Engineer: The target is a DUF2622 domain-containing protein from Devosia chinhatensis, possibly just one domain of it. Its sequence is: MHRHTVRIVLYEATMPDYLTLYAEAERLGFTDVIVADDGRLYKMPPGEYDIVSPLNAFAVRELAQMAASATGRNNAVLVTEAGIRTWFNLLPLN

Analyst: The site spans helices, strands and loops, mixing hydrophobic patches with charged side chains.

Engineer: The binder is an antibody Fv, numbered sequentially along each chain. It starts as: VH: EVQLVESGGGLVQPGGSLRLSCAASGFYILFFEMHWVRQAPGKGLEWVAKIEVLDGSTYYADSVKGRFTISADTSKNTAYLQMNSLRAEDTAVYYCSRSKPLDGLDYLAYWGQGTLVTVSS VL: DIQMTQSPSSLSASVGDRVTITCRASQDIKNYLAWYQQKPGKAPKLLIYSASVLQSGVPSRFSGSRSGTDFTLTISSLQPEDFATYYCQQSYDSDRWTFGQGTKVEIK

Predicted structure:
């Protein structure tokens, strides 16, 4: 299993476009939640997603591009296979 | 909208076979884990099986291992439970559900209506 | 197998009461615990995941907590619609999920 952090930017987009992005990404197994080592849950920054799958970064990027394309907006996608991840001041869900 | 619809339940004699279907819509099962959970009349919930659809890995409760096979057909967006060598204790409502393959997010938020399997002579 | 032991097996309470249901895991399962509500003739409904996170659309009178291997579901002010059976479920063992045996809550 591989873990990827995905950043999707929609250009000249509105709130409905980002809601469409979230819905399409969720259907493909992406989440806007990051899970800490102790099991606590945090909301990822806007436009950022997490995914765990057997896919490599190239395949994950193609899925993310599918979700972004469903909005009809110009977009950019960055996929990083996750090593150590750390954050400050993300919204805790619990 | 996420929907799961189970079908294929019915009356079957001990030693018989039955195949249950779980038709999914509103998401692609390829990217999720699909589960079967059963409940005998008047009893609690029992987890039965899971398939990690993308890599094909399958997992079973000891009570059904060797007799039941979970599978998926991604072209039909449908999961299956093949039940062989059925016993009276397999009588239950069978629910289909899904989970994400992420630790900490592996819970069952969506359930079908269930399909009844009765194993009786 | 990870055994999930719920207590009590059943209880009766009045509208407005504070109700607590306990689930004990046979080993450490971190926060990989969910709570479900099931009414007669219906599929289970997710209430709490990750031990303490409230599912969307679930009333705020429901809460979950963890102390080591002991998990608690609390209903702060019981309502008539809370008559149901409640189950805990662990997913720490990703190869073999297990449910608690259930707690039936009756309203009097």
């Amino acid at each position: 299993m591989h873990r990827h952090t995905v950043r999707i930017v929609l250009y000249e987009a509105t709130m409905p476009d980002y809601l469409t992005l979230y819905a399409e990404a969720e259907r493909l197994g992406f989440t806007d939640v990051i899970v800490a080592d102790d099991g606590r849950l945090y909301k990822m920054p806007p436009g950022e997603y997490d995914i765990v799958s057997p896919l490599n970064a190239f395949a994950v990027r193609e899925l993310a591009q599918m979700a972004a394309s469903a909005t009809g907006r110009n977009n950019a996608v960055l996929v990083t296979e996750a090593g150590i991840r750390t954050w400050f001041n993300l919204l805790p869900l619990n | 909208e996420v929907q799961l619809v189970e079908s294929g339940g019915g009356l079957v004699q001990p030693g018989g076979s039955l195949r249950l279907s779980c038709a999914a819509s509103g998401f692609y099962i390829l990217f999720f884990e699909m589960h079967w959970v059963r409940q005998a009349p008047g009893k609690g919930l029992e987890w039965v099986a899971k398939i990690e659809v993308l890599d094909g890995s399958t997992y079973y409760a000891d009570s059904v291992k060797g007799r039941f096979t979970i599978s998926a057909d991604t072209s039909k967006n449908t999961a299956y439970l093949q039940m062989n060598s059925l016993r009276a204790e397999d009588t239950a409502v069978y629910y289909c559900s899904r989970s994400k393959p992420l630790d900490g997010l592996d819970y069952l938020a969506y359930w079908g209506q269930g399909t009844l399997v009765t194993v009786s002579s | 197998d990870i055994q999930m032991t719920q207590s009590p097996s059943s209880l009766s309470a009045s509208v407005g009461d504070r109700v607590t249901i306990t689930c004990r895991a046979s080993q450490d399962i971190k926060n990989y615990l969910a709570w479900y509500q099931q009414k007669p003739g219906k599929a289970p409904k997710l209430l709490i995941y990750s031990a303490s996170v409230l599912q969307s659309g679930v009333p705020s009178r429901f809460s979950g907590s963890r102390s080591g291997t002991d998990f608690t579901l609390t209903i702060s002010s019981l309502q008539p619609e809370d008559f149901a059976t409640y189950y805990c479920q662990q997913s720490y063992d990703s190869d073999r999920w297990t449910f608690g045996q259930g707690t039936k809550v009756e309203i009097k």

Analyst: All structures and binding outcomes here come from computer prediction, not measurement. Initially, heavy CDR-H1 lies against target R27, L28, G29 and L63, while heavy R98 and K100 form salt bridges with target E26. Light CDR-L2 meets target G39, L41, L93 and N94.

Engineer: What does heavy D55A with light N31K do?

Analyst: Predicted binding is reduced, so the start remains the baseline. Heavy D55 only grazes target P54, and light N31 brushes target D38, G39 and R40. Lysine might be repelled by R40, but the candidate has no reliable pose to show that.

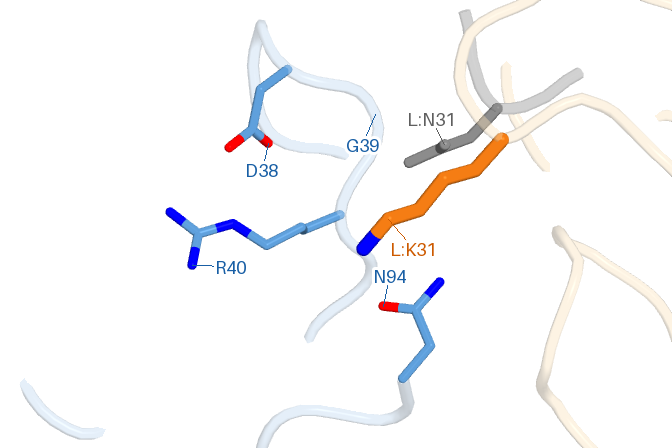
Light N31K near target D38, G39 and R40, with the old side chain gray, the new one orange and target residues blue. Only one of the repeated predictions is pictured each time, with dashes for its possible hydrogen bonds; a bond that most other predictions lack is treated as absent in the text.

Engineer: And heavy Y28W/F31M?

Analyst: This candidate is predicted to bind more weakly and is dropped. Heavy Y28 and F31 both rest on target L28, with F31 also reaching L63. A larger ring or flexible methionine may fit this hydrophobic patch less well, though the new contacts are uncertain.

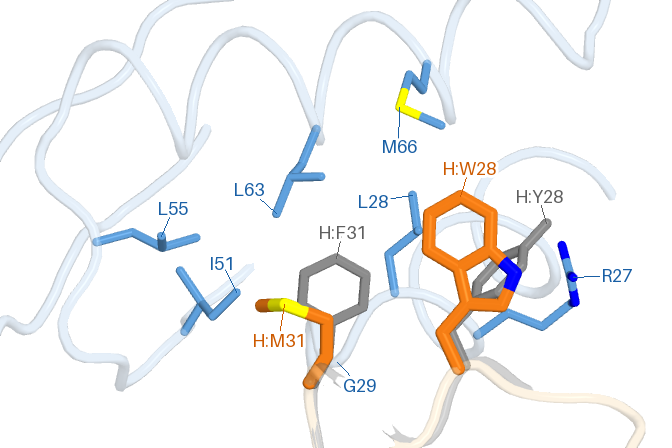
Heavy Y28W/F31M with target R27, L28 and L63.

Engineer: How about heavy Y28R with light K30L?

Analyst: Predicted affinity is lower, and the baseline stands. Heavy Y28 makes a backbone hydrogen bond with target R27, so arginine would put like charges close together. Light K30 loses its charge near target D37, which it only skims. With no dependable pose, either could matter.

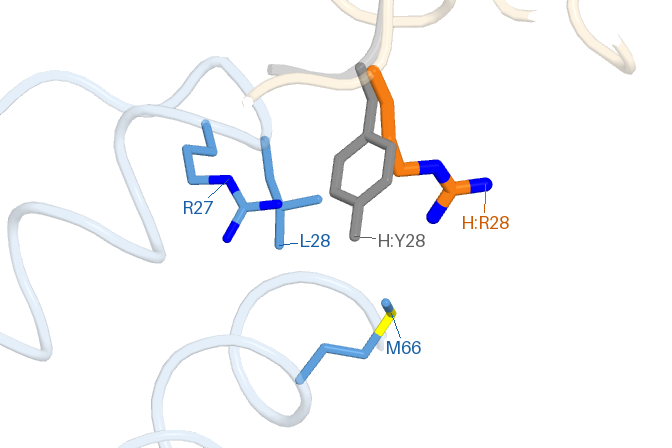
Heavy Y28R beside target R27 and L28.

Engineer: What happens with heavy F32L/L102R?

Analyst: The pair is expected to reduce affinity and is set aside. Heavy F32 lies against target R27 and G29, and heavy L102 against V52. Losing a ring or pressing a charge onto valine could hurt, but the candidate cannot be placed reliably.

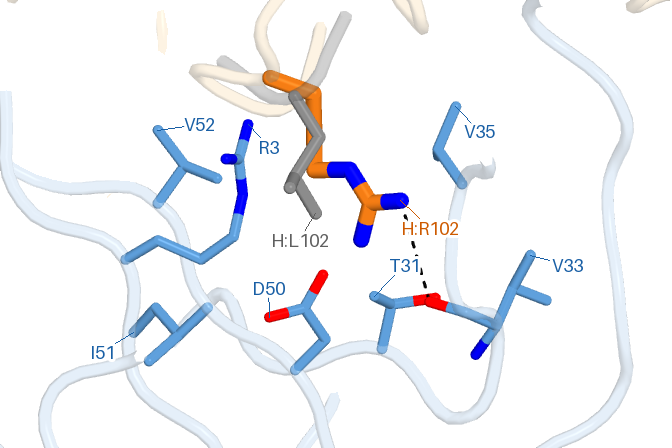
Heavy L102R among target R3, V33, V35 and V52.

Engineer: What about heavy D55A/L105I?

Analyst: It is predicted to bind more tightly and becomes the baseline. Heavy A55 grazes target P54 as aspartate did. Heavy I105 keeps leucine's contacts with target T31 and L41 but loses V33 and V35, so these contacts don't explain the gain. D55A's different result here casts suspicion on its earlier partner, light N31K.

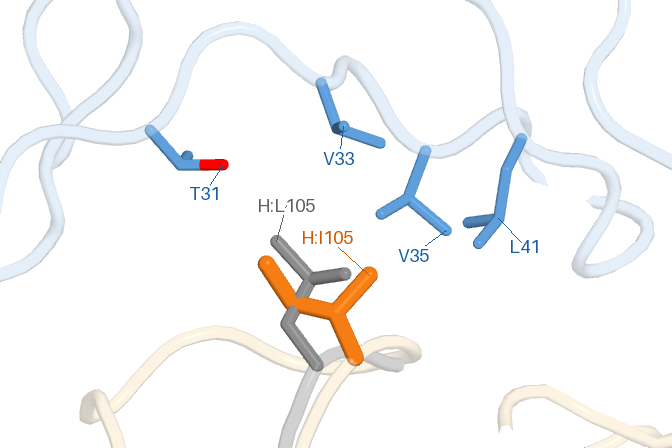
Heavy L105I with target T31, V33, V35 and L41.

Engineer: From there, heavy K100E/I105Y?

Analyst: Predicted affinity is far lower, so neither change stays. In the baseline, heavy K100 pairs with target E26 and hydrogen-bonds to the F30 backbone. Glutamate would turn that attraction into repulsion, and tyrosine may crowd target T31 and L41, where heavy I105 sits. No trustworthy pose emerges to confirm either.

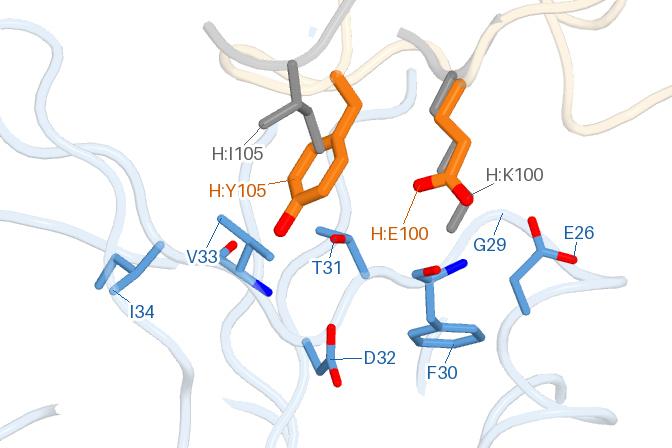
Heavy K100E/I105Y overlaid on the baseline pose, near target E26, F30 and T31.

Engineer: How does heavy Y28W with light S50V fare?

Analyst: It is predicted to bind much more weakly and is discarded, with its pose unresolved. Light S50 touches target L41 and hydrogen-bonds to N94, and valine lacks its hydroxyl. Tryptophan also replaces heavy Y28 against target R27 and L28, so the cost may be shared.

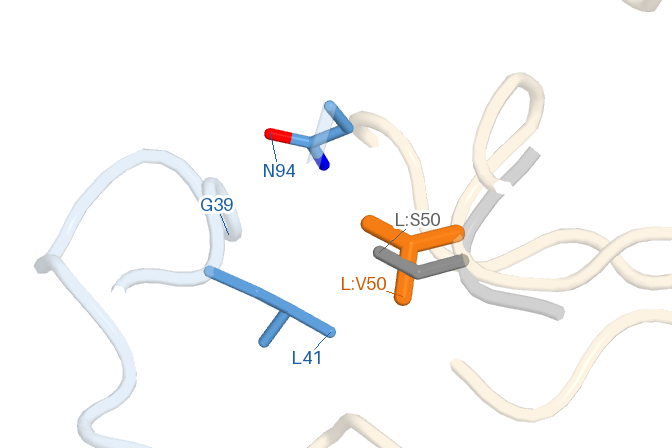
Light S50V with target G39, L41 and N94.

Engineer: And heavy P101L with light S52Q?

Analyst: Predicted binding is sharply reduced, leaving the baseline in place. Heavy P101 only brushes target M1 and V52, and light S52 target N94, which hardly explains such a loss. Proline may hold CDR-H3 in shape, but the candidate gives no convincing pose to check.

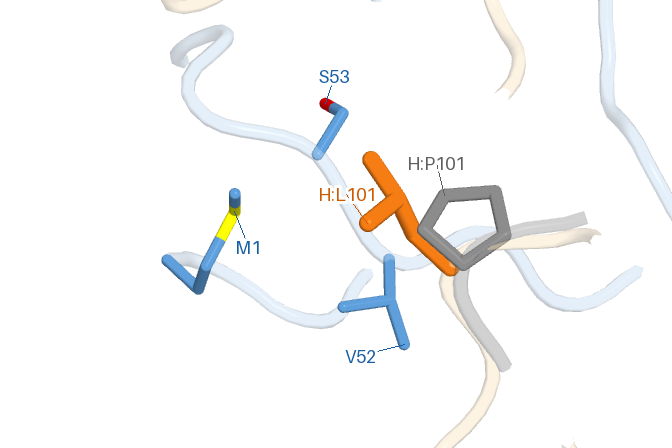
Heavy P101L near target M1, V52 and S53.

Engineer: What comes of heavy D103E/I105L?

Analyst: Predicted affinity is higher, making this the baseline. Restored heavy L105 regains target V33 and V35, while heavy E103 just grazes V35. Heavy L102 shifts from target T31 to V35, light K30 gains a hydrogen bond to the target D37 backbone, and heavy K100 loses its packing on E26 and its bond to F30. Broader hydrophobic contact might help, but the opposite swap at heavy 105 also accompanied a predicted gain, so leucine cannot take the credit.

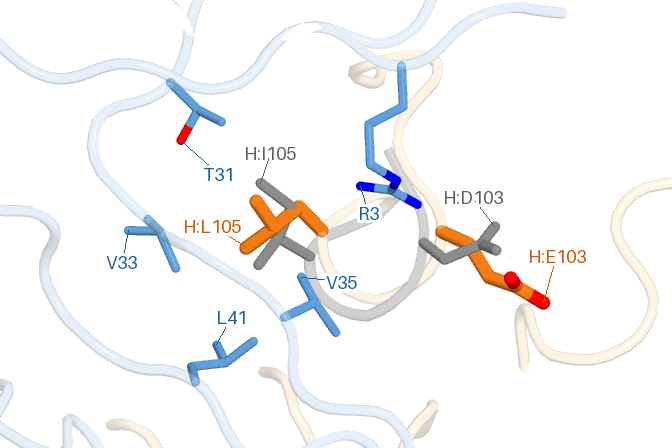
Heavy D103E/I105L with target R3, V33, V35 and L41.

Engineer: What about heavy G104Q with light R96G?

Analyst: The candidate is predicted to bind more weakly and is not kept. Heavy G104 skims target V35 and L41, whereas glutamine leans on G39. Heavy L105 loses target L41, heavy L102 returns from V35 to T31, and light K30 loses its D37 bond, although heavy K100 regains packing on E26. Light 96 has no steady target contact either way, so any effect from it is probably indirect.

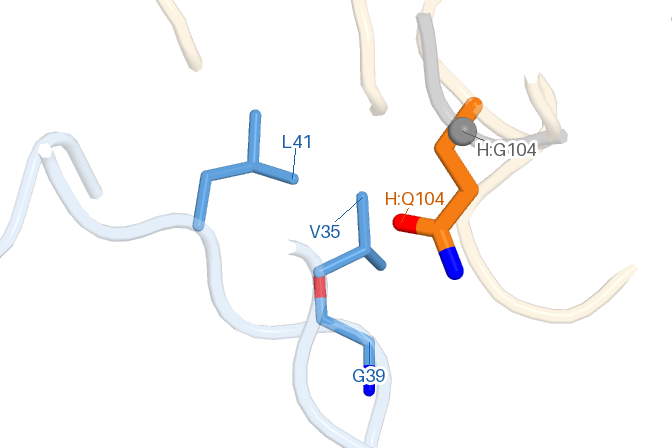
Heavy G104Q beside target V35, G39 and L41.

Engineer: How about heavy F32H with light W97V?

Analyst: These changes are expected to enhance affinity, and both join the baseline. Where heavy F32 only packed against target R27 and G29, histidine packs against E26 and hydrogen-bonds to the E26 and R27 backbone. A polar ring plausibly suits this helix end. Heavy F27 gains target R27 and heavy P101 gains E26 and G29, while heavy L102 loses V52 and heavy L105 loses T31 and V33. Light 97 makes no lasting target contact but could contribute indirectly.

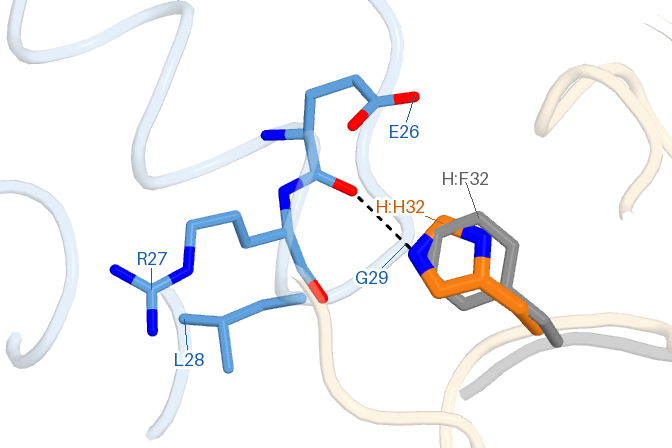
Heavy F32H with target E26, R27 and G29.

Engineer: And light K30R/S50D?

Analyst: Predicted affinity falls steeply, so the baseline holds. Light K30 now rests on target D38, and arginine keeps its charge. Light S50 hydrogen-bonds to target N94 and the G39 backbone, and aspartate would put a charge against L41. That seems the likelier problem, though the new pose is undetermined.

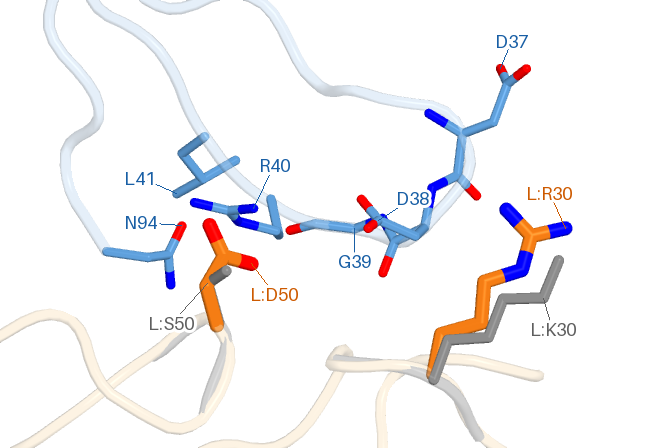
Light K30R/S50D overlaid on the baseline pose, with target D38, G39, L41 and N94.

Engineer: What does heavy Y28S/F31W do?

Analyst: Predicted binding is greatly reduced, and the pair is dropped. Serine removes the ring lying on target R27 and L28, while tryptophan may be too large for heavy F31's place against L28 and L63. Without a credible pose, both remain inferences.

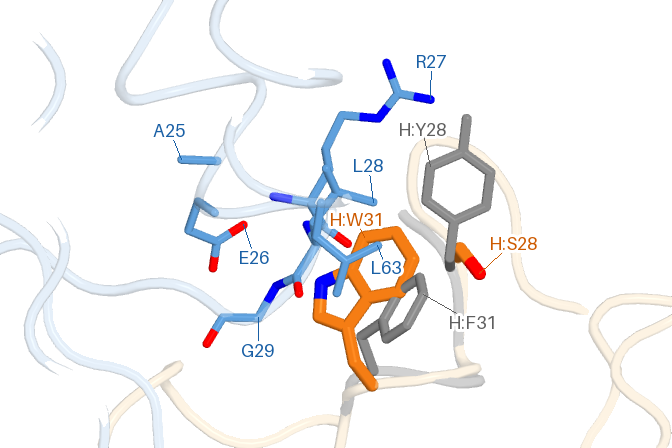
Heavy Y28S/F31W overlaid on the baseline pose, near target R27, L28 and L63.

Engineer: What about heavy E33Q/G104Q?

Analyst: Predicted binding is improved, and both changes are carried forward. Heavy 33 loses a negative charge but has no steady target contact before or after. Heavy 104, which had none in the baseline, now reaches target M1. With light R96G on an earlier baseline, that glutamine met target G39 instead, so its value may depend on its surroundings.

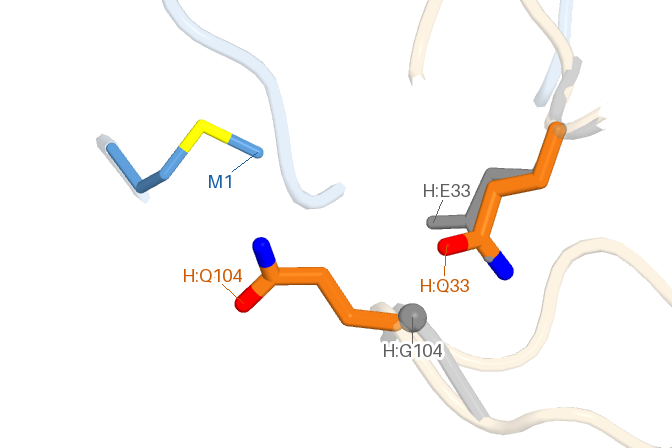
Heavy E33Q/G104Q with target M1.

Engineer: And heavy F27D with light S50I?

Analyst: This candidate is predicted to bind far more weakly and is not adopted. Aspartate removes the heavy F27 ring from target R27, and isoleucine cannot make light S50's side-chain hydrogen bonds. No reliable pose separates the two effects.

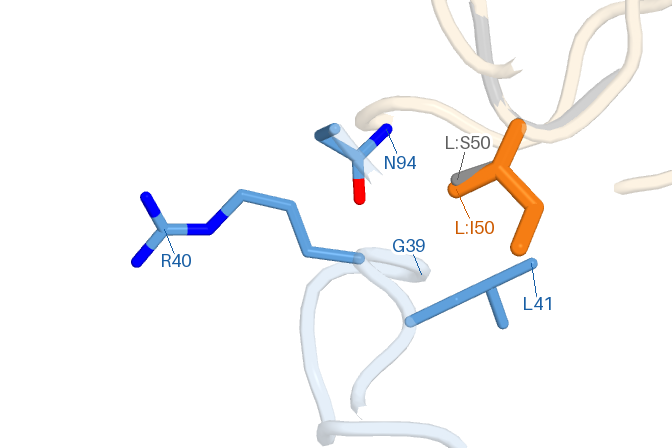
Light S50I overlaid on the baseline pose, with target G39, L41 and N94.

Engineer: Which design comes out best?

Analyst: The one with heavy F32H/E33Q/D55A/D103E/G104Q and light W97V. Its modelled interface is confident, and it is predicted to bind far more tightly than the start. Its sequence is: VH: EVQLVESGGGLVQPGGSLRLSCAASGFYILFHQMHWVRQAPGKGLEWVAKIEVLAGSTYYADSVKGRFTISADTSKNTAYLQMNSLRAEDTAVYYCSRSKPLEQLDYLAYWGQGTLVTVSS VL: DIQMTQSPSSLSASVGDRVTITCRASQDIKNYLAWYQQKPGKAPKLLIYSASVLQSGVPSRFSGSRSGTDFTLTISSLQPEDFATYYCQQSYDSDRVTFGQGTKVEIK

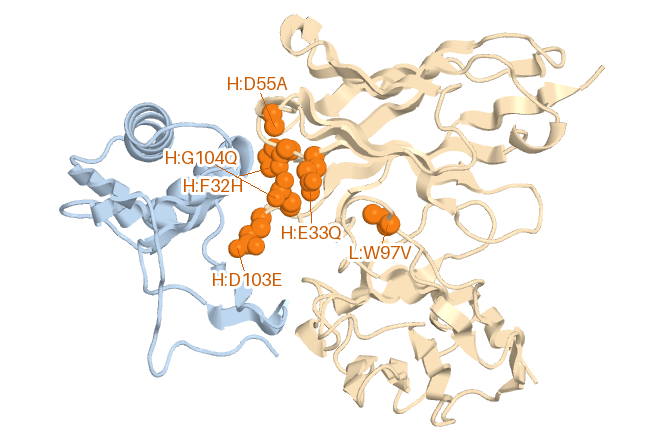
The final complex, with the target pale blue, the binder pale orange and side chains that differ from the start as orange spheres.

Engineer: So what does this target want from a binder?

Analyst: Around target R27, L28 and L63, the predictions favor aromatic heavy F27, Y28 and F31, with heavy H32 bonding to the backbone. Target E26 suits a positive partner, heavy R98 in the final model. Hydrophobic heavy L102 and L105 cover target T31, V33 and V35, and heavy L54 covers P54 and L55. Heavy E103 ends up paired with target R3, though close to the like charge of D50, and heavy Q104 meets M1.

On the light chain, they favor small, polar S50 and S52 at target N94, N31 and Y32 bonding to the backbone along target D37 to G39, and Y49 and V53 against target L41 and L93.

They argue against replacing light S50 with valine, isoleucine or aspartate, resizing heavy Y28 or F31, making heavy 100 acidic, or giving up heavy P101. Since changes always come in pairs, these preferences are inferred, and no single one is isolated.